# Side-chain swaps in a minibinder against MoaD

A phenylalanine sits on a loop of MoaD, a subunit of bacterial molybdopterin synthase. The site around it takes in strand residues, an acidic loop, a helix bearing a second phenylalanine, and the C-terminal tail. The binder is a helical protein of 73 residues.

Target sequence: MAVTVSIPTILRTHTSGEKSVPASGSTLQEVIDDLDGRYSGLKGRLVKDGVLHRFINVYVNDEDVRFSGGLGAALKDGDNVTILPAVAGGMR

Starting binder: SEREQNIIYSEGEIMLLESRIRGEPIEKAIEFLKVNVSEELAEKMKKSYERASPDKLKAAKKEAERELAELRQ

This is the structural model for those sequences.
């Protein structure tokens, strides 16, 4: 499955500033593994102990993956994955 | 702090979940999230939570309450 992943500002140091990157996978877990293979260290920002970090929100299209299986959420060709931290971007 | 920011997010999420579960308007919760968290996240939550089934909303509320209690101790 070929998907597009929107990268939040706080993670763009891992993607050399890219806001949007392609990825491959049938589940969110596979997509995150694919991204980490190309953007070293990105998985460690998203996943801890086999689950998404607390207060990292992930949407497949407009659905929070908590409603569709978490890391096991199924993906289709052309899906958009949006990664959003719960804290305001740049807020301190 | 990050902890304080996560408390604010959890409070807003619970407001949204309670409104959805009770069948009440969500605009107050969405505005809280826009002002205090982020506009992009608030819009995603609006779309996602409007479509979630009652069982998923109740499960999400239970989890959010547990997380908030942990943050506050």
């Amino acid at each position: 499955m070929a998907v597009t992943v929107s990268i939040p500002t706080i993670l763009r140091t891992h993607t050399s500033g890219e806001k949007s990157v392609p990825a491959s996978g049938s589940t969110l877990q596979e997509v995150i593994d694919d991204l980490d293979g190309r953007y070293s260290g990105l998985k460690g920002r998203l996943v801890k102990d086999g689950v998404l970090h607390r207060f990292i929100n992930v949407y497949v299209n407009d659905e929070d993956v908590r409603f569709s299986g978490g890391l096991g959420a199924a993906l289709k060709d052309g899906d958009n994955v949006t990664i959003l931290p719960a804290v305001a971007g740049g807020m301190r | 702090s990050e902890r304080e920011q996560n408390i604010i997010y959890s409070e807003g999420e619970i407001m949204l979940l309670e409104s959805r579960i009770r069948g009440e308007p969500i605009e107050k919760a969405i505005e809280f999230l826009k002002v205090n968290v982020s506009e992009e996240l608030a819009e995603k939550m609006k779309k996602s939570y409007e479509r979630a089934s009652p069982d998923k909303l109740k499960a999400a509320k239970k989890e959010a309450e547990r997380e908030l209690a942990e943050l506050r101790q």

All structures and effects here come from computation, not from experiment. Each candidate carries one or more swaps in the binder and is compared with the best design so far.

## 1. Q5E

Q5E, in helix 1, is predicted to be neutral. Glutamate, similar in size to glutamine, still rests against target V87 and also reaches M91, while binder K44 loses touch with target L84. The exchange brings no net benefit, and Q5 stays.

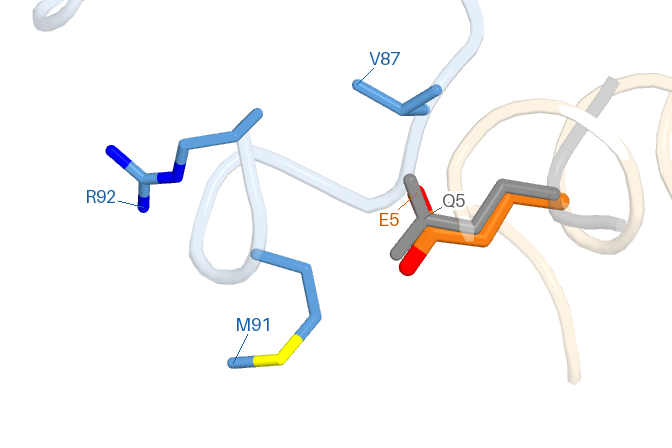
Q5E with target V87, M91 and R92, showing the old side chain in gray, the new one in orange and target residues in blue. Here and below, any dashes link polar atoms that lie close in one sampled model; a bond that most other predictions lack is treated as absent in the text.

## 2. Y9I and E40I

With Y9I in helix 1 and E40I in helix 3, computed binding goes down. Binder Y9 lies against target F55 and A86 and hydrogen-bonds to N57, whereas isoleucine keeps only A86. Position 40 meets target L84 either way. Other contacts rearrange, and binder S48 loses its hydrogen bond to the backbone of target D64. The missing tyrosine is the likelier cause, although this pair cannot establish that. Neither swap is kept.

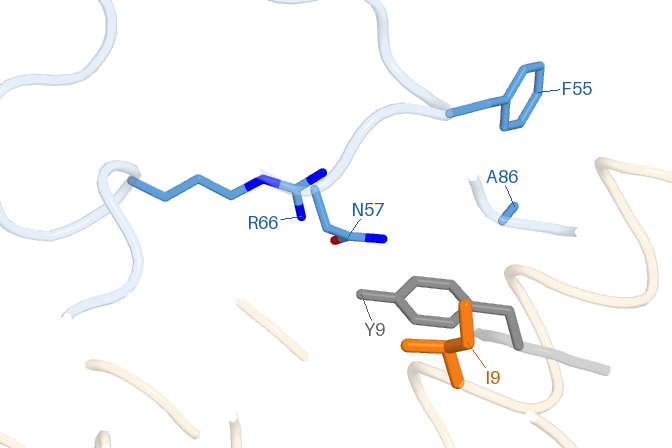
Y9I with target F55, N57, R66 and A86.

## 3. S48R and K56Y

Combining S48R in helix 3 with K56Y in helix 4 is predicted to be strongly deleterious. Beforehand, binder S48 hydrogen-bonds to the backbone of target D64, and binder K56 lies along target F67 and bonds to its backbone. The candidate cannot be placed reliably on the target, so its contacts are unknown and neither bulky replacement can be singled out. Both are dropped.

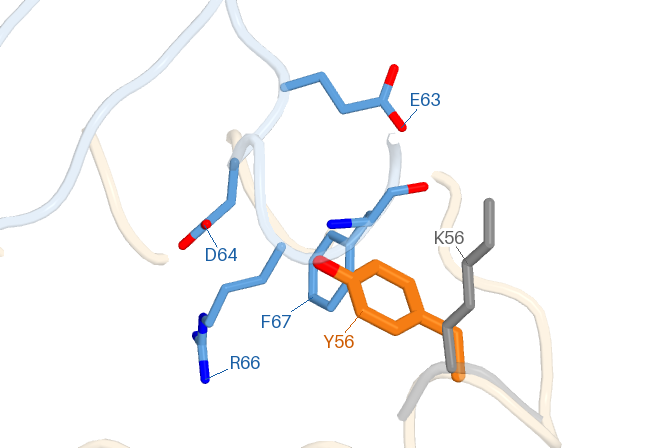
K56Y laid onto the earlier design's pose, with target E63, D64, R66 and F67.

## 4. N6M and R51N

N6M in helix 1 and R51N in helix 3 together send computed binding down. Methionine keeps the asparagine's contact with target F55 and adds V87. Binder R51 only grazes target D62 and E63, and N51 has no lasting partner. Elsewhere, despite some new contacts, binder Y9 leaves target F55, binder A52 leaves target F67, and binder S48 loses its backbone hydrogen bond. These losses may outweigh the gains, but either swap could be responsible. The starting design stands.

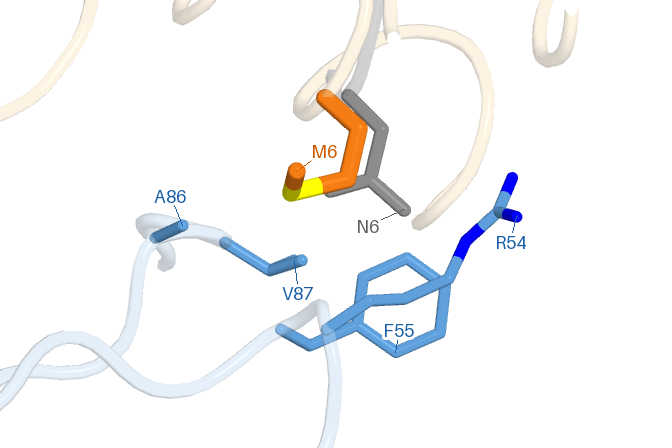
N6M with target R54, F55, A86 and V87.

## 5. K44I

The helix 3 swap K44I is predicted to be deleterious. The lysine does two jobs: its carbon chain lies across target Y59, T82 and L84, while its charged tip bonds to the N61 backbone and forms a salt bridge with D62. Isoleucine touches Y59, D62 and T82 but can make neither polar link, which probably explains the drop. K44 is retained.

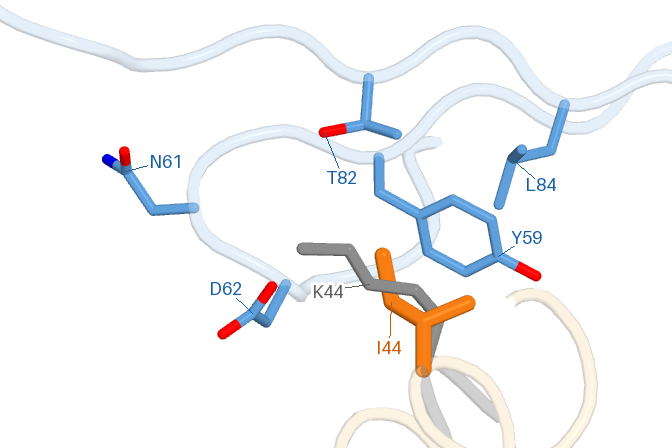
K44I with target Y59, N61, D62, T82 and L84.

## 6. N36F

N36F, in helix 2, leaves computed binding about level. Neither asparagine nor phenylalanine makes a persistent contact with the target, so the added hydrophobic surface apparently has nothing to meet. The swap is not taken forward.

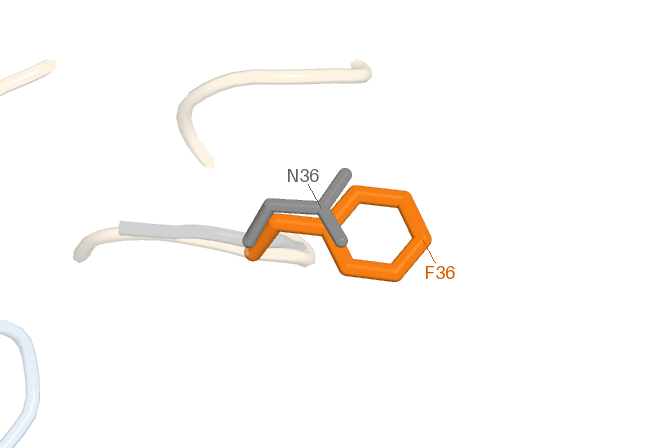
N36F, with no target residue near enough to draw.

## 7. S10L

S10L, in helix 1, is predicted to be beneficial. Serine hardly reaches target F55, while leucine settles against it. A larger nonpolar side chain plausibly covers more of this aromatic ring, alongside binder N6 and Y9. This candidate becomes the best design so far.

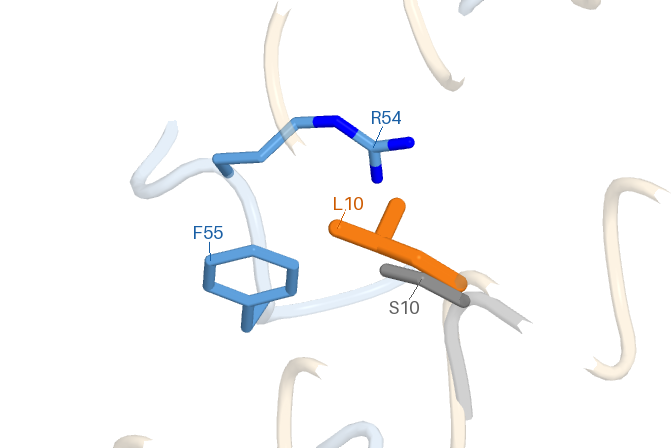
S10L with target R54 and F55.

## 8. Q5N

After Q5N, computed binding goes down. Asparagine keeps the amide on a chain one carbon shorter, and both residues touch target V87. Reach may matter, but the contacts do not explain the decline. Glutamine remains.

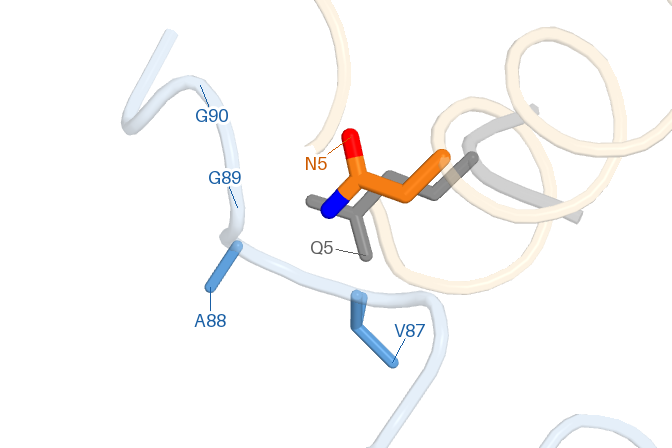
Q5N with target V87, A88, G89 and G90.

## 9. S48K

S48K is predicted to be highly deleterious. In the best design so far, the serine sits against target E63 and hydrogen-bonds to the D64 backbone. No trustworthy arrangement of the complex emerges with lysine. A positive charge might seem suited to an acidic loop, but there is probably too little room for a long side chain. The swap is discarded.

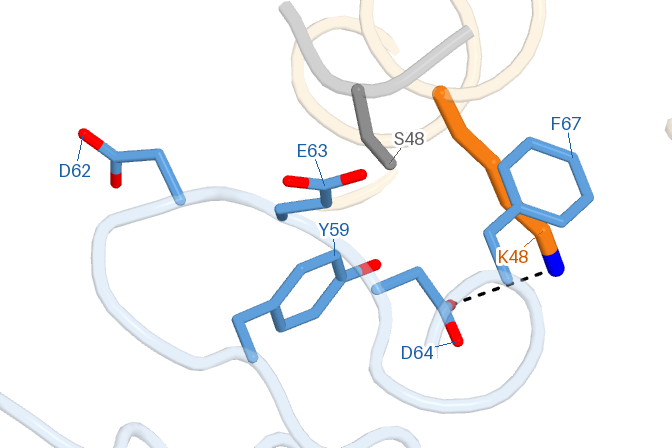
S48K with target Y59, D62, E63, D64 and F67.

## 10. N6K

With N6K, computed binding goes up. Lysine preserves the contact with target F55 and extends to V87, and binder Q5 gains a hydrogen bond to the backbone of target A88. Methionine reaches the same two residues in candidate 4, so touching V87 is no guarantee of improvement. The difference may lie in the new hydrogen bond, the charge, or that candidate's second swap. N6K is carried forward with S10L.

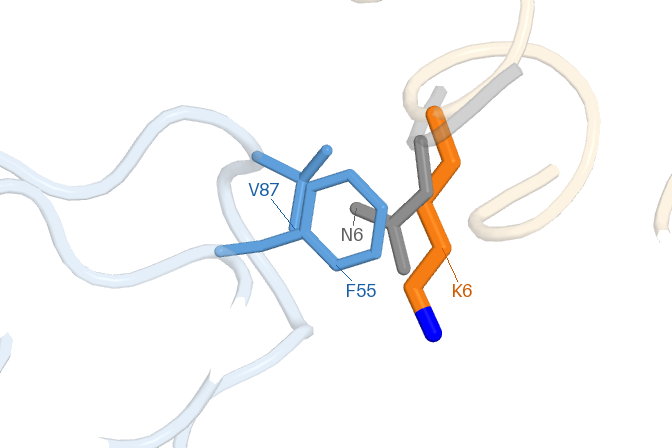
N6K with target F55 and V87.

## 11. S48R

S48R on its own drives computed binding sharply down. Serine here nestles against target Y59 and bonds to the D64 backbone, while the arginine candidate has no dependable placement. This fits the crowding inferred for lysine and suggests that S48R could suffice to explain candidate 3. Serine stays.

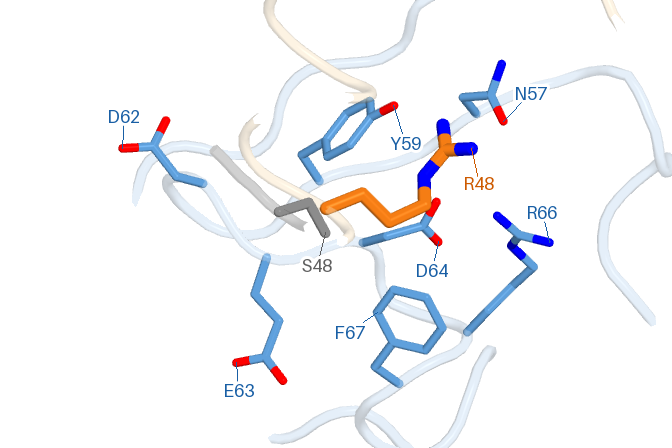
S48R laid onto the earlier design's pose, with target N57, Y59, D62, E63, D64, R66 and F67.

## 12. E2R and I30V

The pairing of E2R in helix 1 and I30V in helix 2 is predicted to be beneficial. Binder E2 merely brushes target V87, G89 and G90, whereas R2 lies against target R92. This brings like charges close, though arginines can stack their flat ends despite the repulsion. Position 30 has no stable target contact before or after. The new tail contact may help, but neither swap is tested alone. Both join the best design so far.

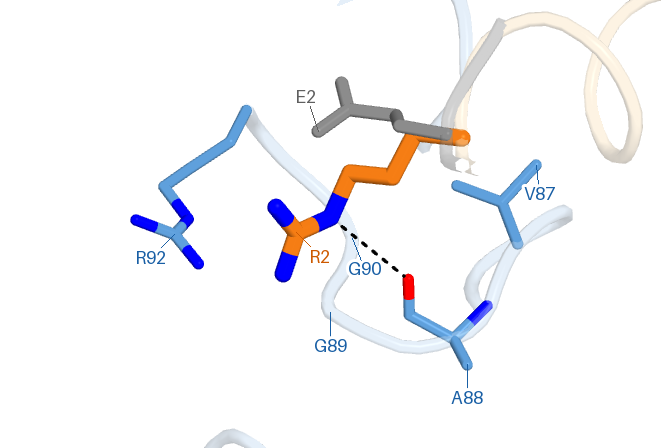
E2R with target V87, A88, G89, G90 and R92.

## 13. K56F

For K56F, in helix 4, the predicted effect is deleterious. Phenylalanine still touches target F67 but cannot donate the lysine's hydrogen bond to that residue's backbone. Contact between two aromatic residues seems not to repay the lost bond, and K56 is kept.

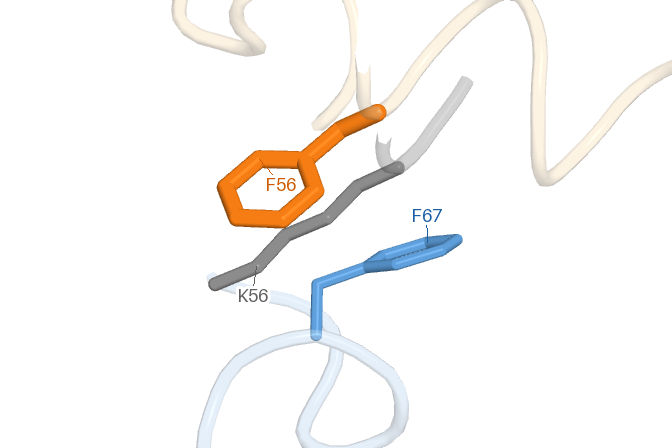
K56F with target F67.

## 14. Y9R

Y9R takes computed binding far down. Arginine retains the hydrogen bond to target N57 and the contact with A86, but gives up F55 and puts a positive charge near target R66. The binder shifts and makes some new contacts, but its L10 leaves target F55, its L41 leaves target Y59, and its S48 loses the bond to target D64. The tyrosine ring may help seat the whole interface. The candidate is set aside.

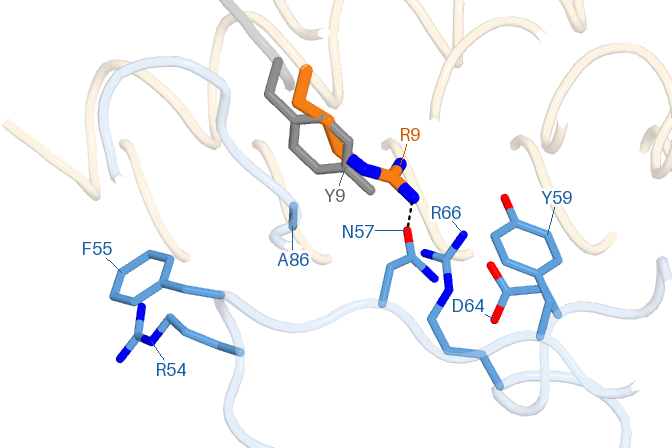
Y9R with target R54, F55, N57, Y59, D64, R66 and A86.

## 15. S48R

S48R, now in a design that also carries E2R and I30V, is again predicted to be strongly deleterious. It replaces a serine that touches target Y59 and bonds to the D64 backbone, and the resulting complex is too uncertain to interpret. Gains elsewhere apparently cannot compensate, so the swap is rejected.

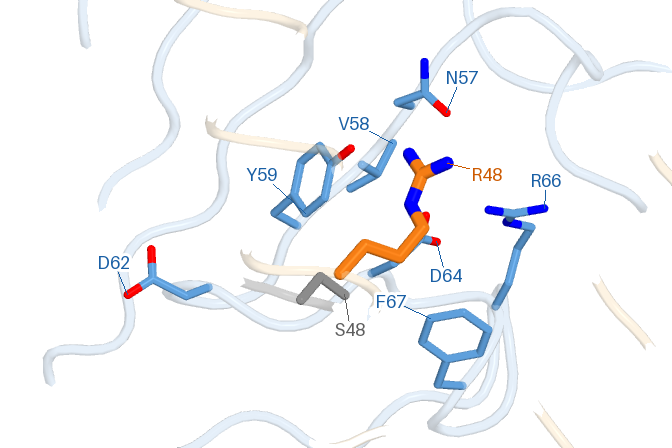
S48R laid onto the earlier design's pose, with target N57, V58, Y59, D62, D64, R66 and F67.

## 16. Y9E

With Y9E, computed binding goes steeply down. Glutamate holds the hydrogen bond to target N57 but loses both F55 and A86. The binder moves, separating its L10 from target F55, its L41 from target A86 and its Q5 from the backbone of target A88. Since either charge fares badly with the N57 bond intact, loss of the ring is the likely common cause. Y9 remains.

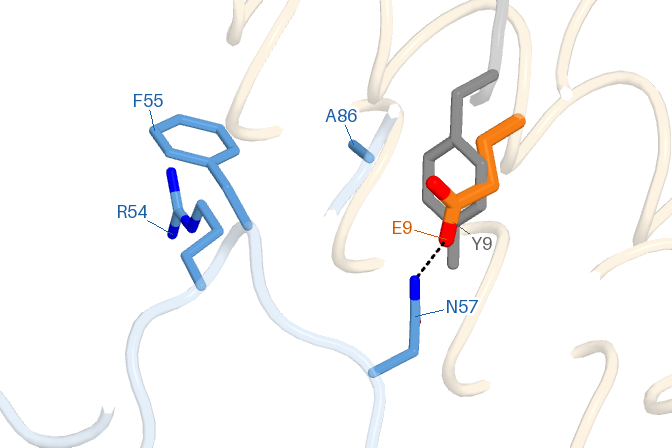
Y9E with target R54, F55, N57 and A86.

## The resulting design

Candidate 12 is the best overall. It carries E2R, N6K, S10L and I30V, and its predicted binding is far better than that of the starting design, with a confidently modelled interface.

Final binder: SRREQKIIYLEGEIMLLESRIRGEPIEKAVEFLKVNVSEELAEKMKKSYERASPDKLKAAKKEAERELAELRQ

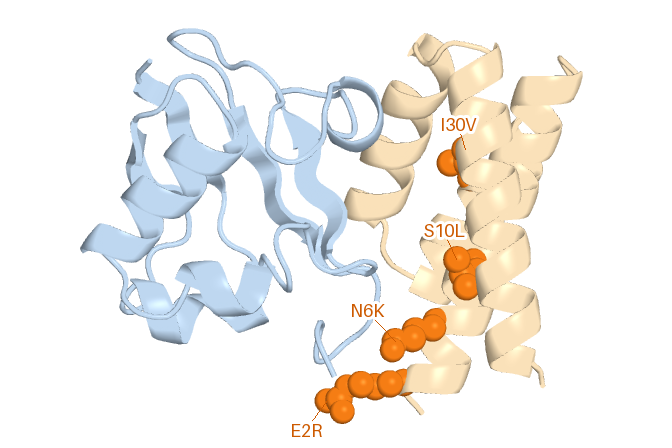
The final complex, with the target in pale blue, the binder in pale orange and side chains that differ from the start as orange spheres.

## What MoaD wants from a binder

The predictions favor surrounding target F55 from helix 1, with lysine at position 6, leucine at 10, and a tyrosine at 9 that also hydrogen-bonds to target N57. Along the target's tail, binder Q5 bonds to the A88 backbone and binder K6 to the R92 backbone in the final model. Arginine at 2 is supported only together with valine at 30.

On helices 3 and 4, they favor side chains that combine close contact with a hydrogen bond to the target backbone: lysine at 44 for target N61, with a salt bridge to D62, a small serine at 48 for target D64, and lysine at 56 for target F67. Binder L41 on the target's strands, binder Y49 beside target R66 and F67, and the salt bridges from binder E13 and E67 to target arginines also belong to the modelled interface, but are untested.

The predictions argue against long basic residues at binder position 48, charged replacements for Y9, shortening Q5 to asparagine, and purely hydrophobic replacements for K44 or K56. Added hydrophobic bulk looks most useful where it reaches a nonpolar partner without sacrificing a polar bond, as leucine does at position 10.